User: How does this nanobody sit on its target, the probable Fe(2+)-trafficking protein of Francisella tularensis subsp. tularensis?

Target: MTKVFCKKYHQELDAIPFQPLPGELGKKIHNEISNKAWQAWLAHQTILINEYRLNLIEPKAKEFLKEEMHKFLFEGKEEKPEQFSEI

Starting design: QGQLVESGGGLVQPGGSLRLSCADAGDISRYPRMAWYRQAPGKERELVARILGSVLTYYADFVKGRFTISRDNAKSTLYLQMNSLKPEDTAMYYCAREPIGGGGTDYWGQGTRVTVSA

Structure prediction before any mutation:
């Protein structure tokens, strides 16, 4: 029951059980992001893949997802659905 | 309507260049998918270019190789660099957000006019 101070939720929360990605980015996420935030990102990633119909074989689609992951976990800039207004 | 403001249009000779800008009072980093559209008099609005994030781009067949879409999230601005302009590029140009789940919902600016003539 390791705790981290989660950069997304700004509080002490349960850590991700194991480093979630290889390399320095994976270490950063493991040290700075709670399991709750990580699970929220995985759900959001699924939405992005499906709604934007991403082809995950394409390197630029993977690069896009990496950009969105950083915004979601560290910048608080994830896309939120906008409500339609009819005139 | 949206809070998008297009600029950079004008009168230019064939073969010339223009850079269109689209400023968002909000934060464009929250809108991964954005696009430029155009509409010539008497014609339907048509897609010119689309960008997803910073790297994934699509161009309509008629503009491939001449135009480049890009974004600068720090300046909250979307761009369209237009080179080798032709008279048939004359139109109002609109930027748009294309949000998730926006079935049939389009957010447009008022547009910027591009006129290509001798």
């Amino acid at each position: 029951m390791t705790k981290v101070f989660c950069k997304k939720y700004h509080q002490e929360l349960d850590a991700i059980p194991f480093q979630p990605l290889p390399g320095e980015l994976g270490k950063k996420i493991h040290n700075e992001i709670s399991n709750k935030a990580w699970q929220a990102w995985l759900a959001h990633q699924t939405i992005l893949i499906n709604e934007y119909r991403l082809n995950l074989i394409e390197p630029k689609a993977k690069e896009f997802l990496k950009e969105e992951m950083h915004k979601f976990l560290f910048e608080g800039k994830e896309e939120k659905p906008e409500q339609f207004s009819e005139i | 309507q949206g809070q998008l403001v297009e600029s950079g249009g004008g009168l230019v000779q064939p073969g010339g260049s223009l850079r269109l800008s689209c400023a968002d009072a909000g934060d464009i980093s929250r809108y991964p998918r954005m696009a430029w559209y155009r509409q010539a008099p008497g014609k339907e609005r048509e897609l010119v270019a689309r960008i997803l994030g910073s790297v994934l781009t699509y161009y309509a067949d008629f503009v491939k190789g001449r135009f480049t879409i890009s974004r600068d999230n720090a300046k909250s601005t979307l761009y369209l660099q237009m080179n080798s302009l032709k008279p048939e590029d004359t139109a109002m140009y609109y930027c748009a957000r294309e949000p998730i789940g926006g079935g049939g919902t389009d957010y447009w600016g008022q547009g910027t006019r591009v006129t290509v003539s001798a």

Reply: All structures and outcomes here are computed predictions, untested by experiment. Numbering runs sequentially along each chain, without an antibody scheme.

In the binder's CDR1, Asp27, Ser29 and Arg30 meet the target around Lys71, Gly76 and Lys77. Binder Pro32, Arg33 and CDR2's Leu52 gather around target Tyr52, with the proline and leucine also touching target Phe64. Binder residues 54 to 56 follow the target helix from Lys60 to Glu67. CDR3's Ile100 rests against target Ile47, Glu51, Tyr52 and Glu79.

User: What does G102R do?

Reply: Predicted affinity rises slightly, and this mutant becomes the working design. Neither glycine nor arginine at this CDR3 position keeps a consistent contact with the target, and binder Asp27 loses its packing against target Lys77, so the contacts do not explain the gain.

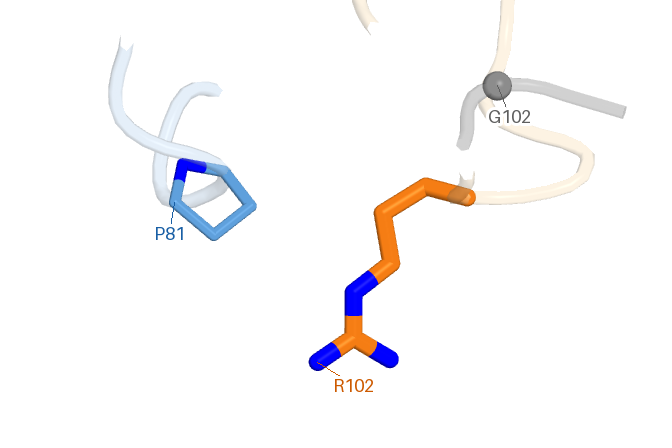
G102R is shown with the old residue in gray, the new side chain in orange and target Pro81 in blue. Here and below, any dashes link polar atoms that lie close in one sampled model; some don't hold up in repeat predictions, and the text doesn't count them.

User: And R33V/G53Y?

Reply: The pair is predicted to be severely damaging and is dropped. Beforehand, binder Arg33 lies against target Tyr52, and Gly53 grazes target Phe64 and Glu67. The mutant cannot be placed reliably on the target. A ring may not fit where glycine sits, or valine may be a poor stand-in for arginine, but the effects cannot be separated.

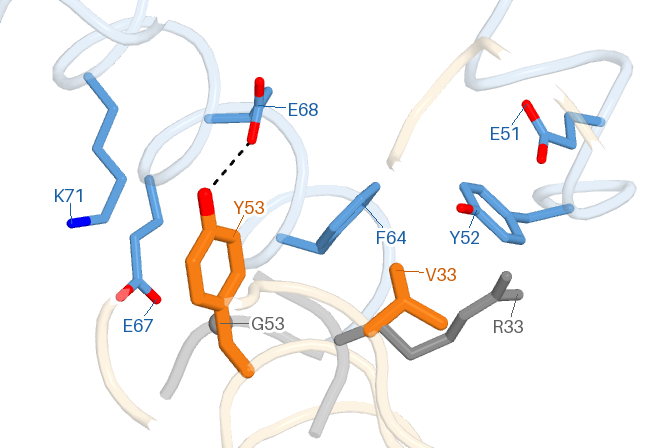
R33V/G53Y is shown with target Tyr52, Phe64 and Glu67.

User: How does Y31F/P99G fare?

Reply: It is expected to reduce affinity, so neither substitution stays. Binder Tyr31 has no lasting contact, while phenylalanine brushes target Lys80; position 99 skims target Glu79 either way. Binder Gly101 gains a backbone hydrogen bond to target Glu51, but binder Val55 leaves target Lys60, and binder Asp106 nears the similarly charged target Glu82. That repulsion or a floppier CDR3 could be responsible.

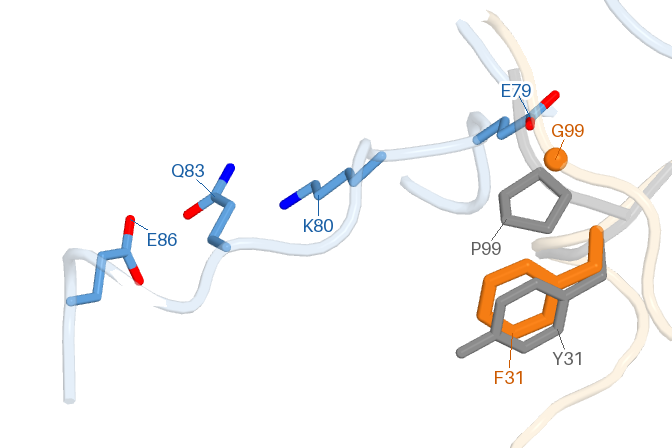
Y31F/P99G appears with target Glu79 and Lys80.

User: What about I100F?

Reply: It is predicted to be tolerated, with no real gain, so the working design keeps Ile100. The ring retains isoleucine's contacts, including the backbone hydrogen bond to target Glu79, and adds target His44, Leu48 and Pro81. Binder Gln1 also reaches the target's tail, while binder Pro32 loses target Tyr52. The site seems to have room for a larger hydrophobic group without rewarding it.

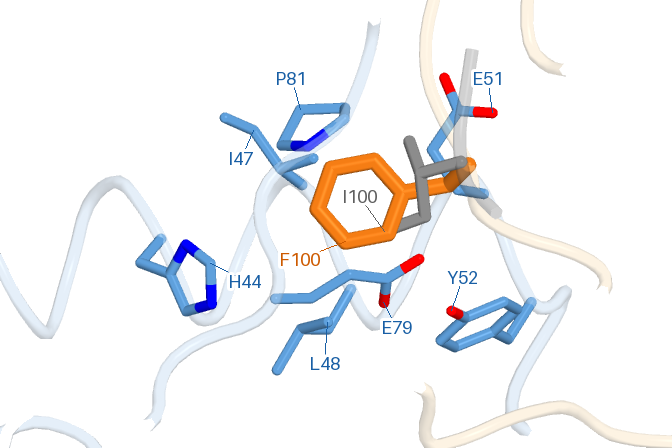
I100F is shown among target His44, Ile47, Leu48, Tyr52 and Pro81.

User: What happens with S29E?

Reply: This substitution is predicted to boost binding and is carried forward. The CDR1 residue keeps its backbone hydrogen bond to target Lys71, and binder Asp27 settles against target Lys77 again. The new carboxylate lies near target Glu75, a like charge, but attraction to the two nearby lysines may outweigh that.

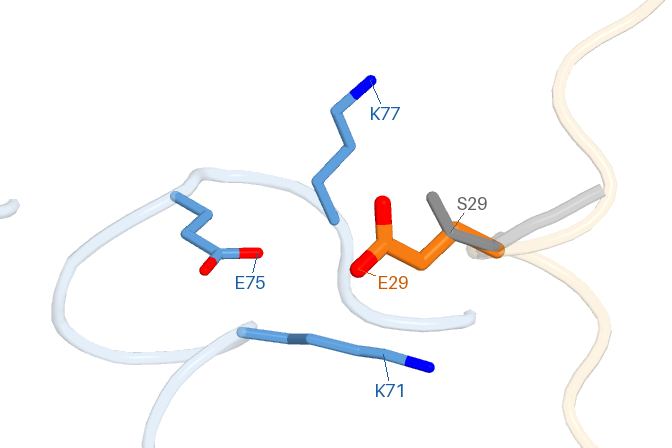
S29E appears beside target Lys71, Glu75 and Lys77.

User: And L56I/I100F?

Reply: Predicted affinity is essentially unchanged, and the pair is not kept. In CDR2, Leu56 touches target Lys60 and Ala61, whereas isoleucine touches Lys60 and Phe64, perhaps an even trade. Binder Phe100 again widens its footprint. Binder Tyr31 and Arg97 pick up the target's tail, while binder Arg30 approaches another positive charge, target Lys80.

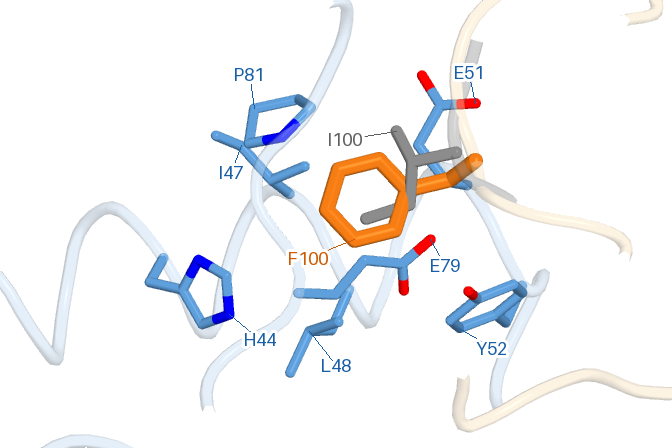
The I100F substitution of L56I/I100F is shown with target Ile47, Leu48, Tyr52 and Glu79.

User: What does G53K do?

Reply: Predicted affinity falls steeply, so glycine stays. Binder Gly53 sits just against target Phe64 and Glu67, and with lysine no dependable bound arrangement emerges. As the tyrosine mutant also suggests, there may be no space for a large side chain, or CDR2 may need glycine's backbone freedom.

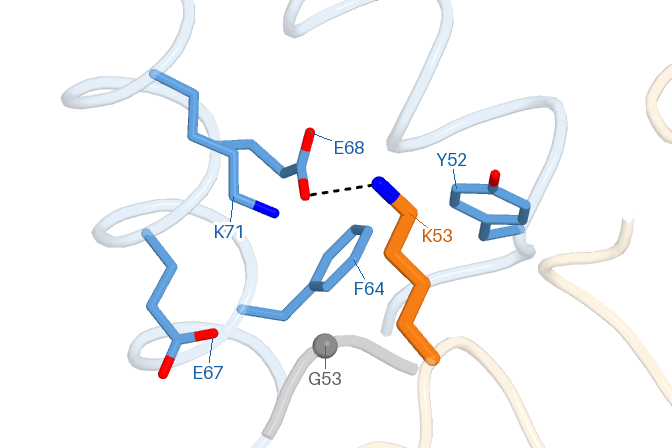
G53K is shown with target Phe64, Glu67 and Glu68.

User: How about R33K/I100L?

Reply: Together they are predicted to diminish binding greatly, and both are discarded. Binder Lys33 still meets target Tyr52, and Leu100 keeps isoleucine's partners while adding target Leu48 and Pro81. New contacts form with the target's tail, but binder Pro32 loses target Tyr52 and binder Leu56 loses target Ala61. These modest shifts do not explain so large a drop, and neither substitution can be blamed alone.

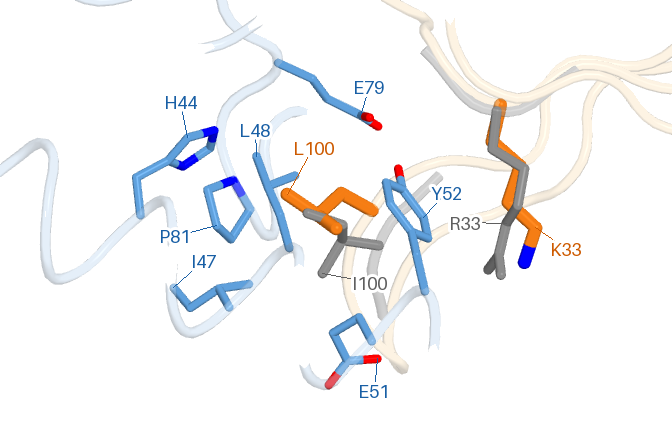
R33K/I100L appears with target Leu48, Glu51, Tyr52 and Pro81.

User: What about S54T/G104A?

Reply: This mutant is expected to enhance affinity and becomes the working design. Binder Ser54 holds target Glu67 through a backbone hydrogen bond; threonine keeps it, adds a side-chain hydrogen bond and nestles against the glutamate. In CDR3, Gly104 brushes target Phe84, while alanine has no persistent partner. Threonine's branched shape may steady its hydroxyl, a plausible source of the gain, though alanine could also contribute.

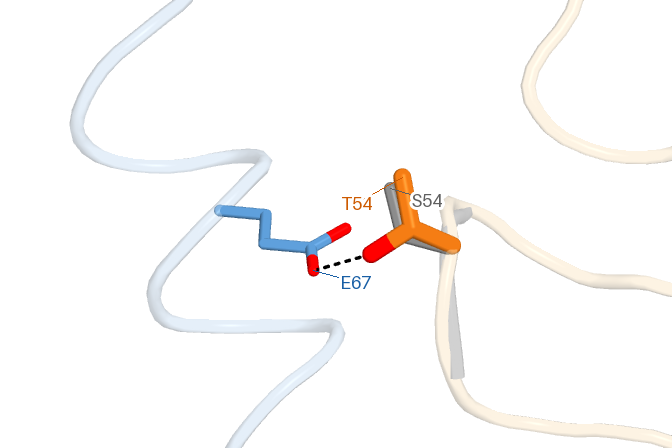
The S54T substitution of S54T/G104A is shown with target Glu67.

User: And E29Y?

Reply: Predicted affinity falls sharply, so binder Glu29 remains. Tyrosine preserves the backbone bond to target Lys71 and the contact with Lys77, lies against Lys71 and Glu75, and hydrogen-bonds to the latter. Binder Arg33 and Gly101 gain polar contacts too. However, binder Arg30 loses its hydrogen bonds to the target backbone, and binder Pro32 parts from target Tyr52. The ring may displace CDR1, and the negative charge near the lysines may be missed.

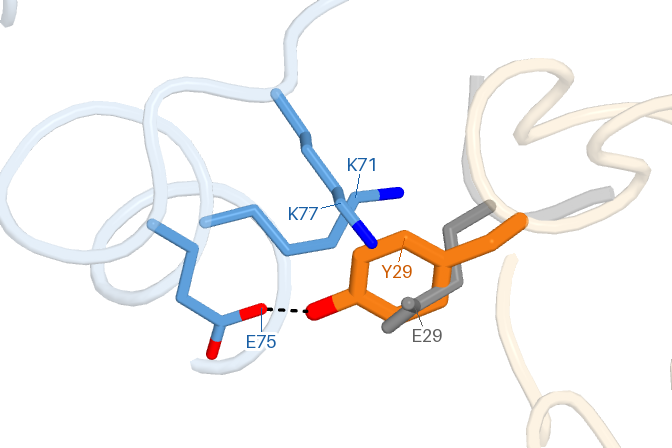
E29Y appears beside target Lys71, Glu75 and Lys77.

User: How does R30V fare?

Reply: It is predicted to be damaging and is left behind. Binder Arg30 lies along target Lys77 and hydrogen-bonds to the backbone of target Gly76 and Glu78. Valine only skims that loop, probably being too short to lie against it. Binder Leu56 also loses target Ala61, and new contacts from binder Tyr31 and Pro99 to the target's tail do not compensate.

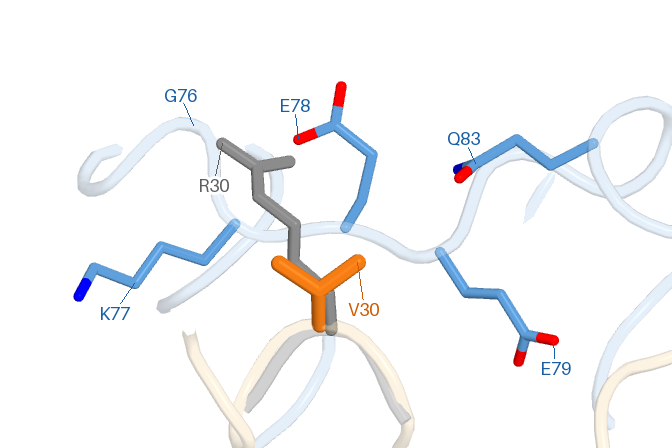
R30V is shown with target Gly76, Lys77 and Glu78.

User: What happens with L52M?

Reply: Methionine is expected to reduce affinity, so the binder keeps Leu52. Both side chains contact target Tyr52 and Phe64, and binder Tyr31 and Pro99 now reach target Glu82. The contacts give no clear cause, though branched leucine may fit the aromatic rings better than flexible methionine.

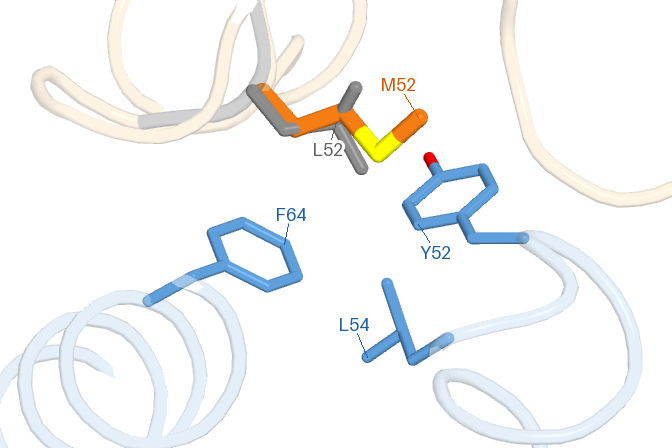
L52M appears with target Tyr52, Leu54 and Phe64.

User: And R33Y/L56T?

Reply: The pair is predicted to diminish binding drastically and is not adopted. In the working design, Arg33 meets target Tyr52, and Leu56 covers target Lys60 and Ala61. The mutant's placement is too uncertain to read contacts from. Every mutant replacing Arg33 fares badly, which hints that it matters, but each carries a second substitution.

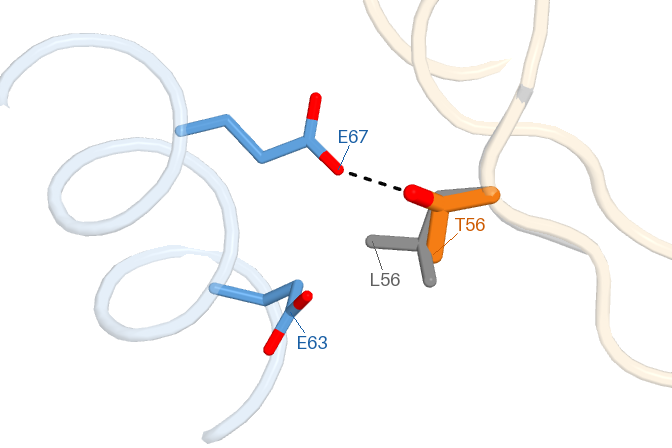
The L56T substitution of R33Y/L56T is shown with target Glu63 and Glu67, the old binder overlaid on the new pose.

User: What does R30Y do?

Reply: Predicted affinity holds about level, and the working design retains Arg30. Tyrosine gives up the hydrogen bonds to target Gly76 and Glu78 but still leans on target Lys77. Set beside valine, this suggests that reaching the lysine matters more than those bonds.

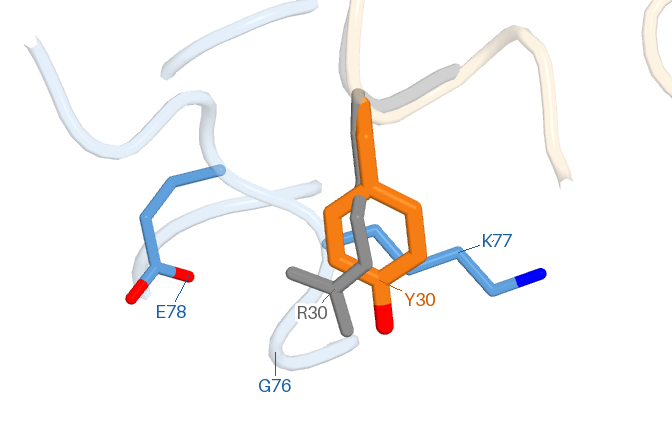
R30Y is shown with target Gly76, Lys77 and Glu78.

User: Which design comes out best overall?

Reply: The one carrying S29E/S54T/G102R/G104A. Its predicted affinity is far above the starting design's, and its interface is modelled with moderate confidence.

Its sequence: QGQLVESGGGLVQPGGSLRLSCADAGDIERYPRMAWYRQAPGKERELVARILGTVLTYYADFVKGRFTISRDNAKSTLYLQMNSLKPEDTAMYYCAREPIGRGATDYWGQGTRVTVSA

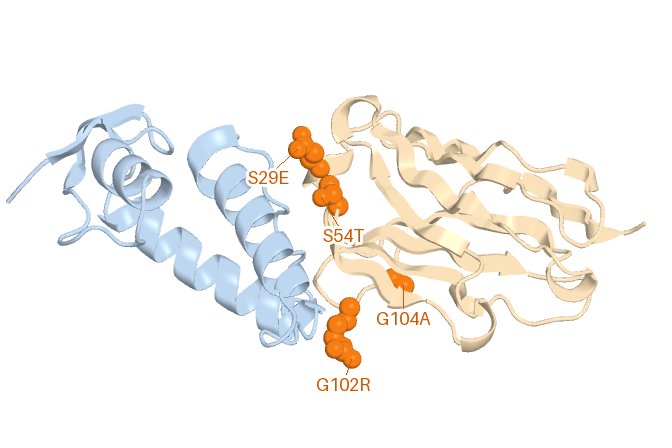
The whole complex is shown with the target in pale blue, the binder in pale orange and the side chains that differ from the start as orange spheres.

User: What does this target want from a binder?

Reply: The predictions favor a hydrophobic center around target Tyr52 and Phe64, built from binder Pro32, Leu52 and isoleucine or phenylalanine at 100, probably with Arg33 alongside. Along the target helix, they favor binder Gly53, a threonine at 54 that bonds to target Glu67, and aliphatic side chains at 55 and 56. Near target Lys71 and Lys77, they prefer glutamate at binder position 29 and a large side chain, arginine or tyrosine, at 30. Binder Arg102 and Ala104 are retained without a clear interface role.

They argue against bulk at binder position 53, tyrosine at 29, valine at 30 and methionine at 52, and suggest caution in replacing Arg33. Extra contacts alone, especially with the target's tail, are no sign of higher predicted affinity.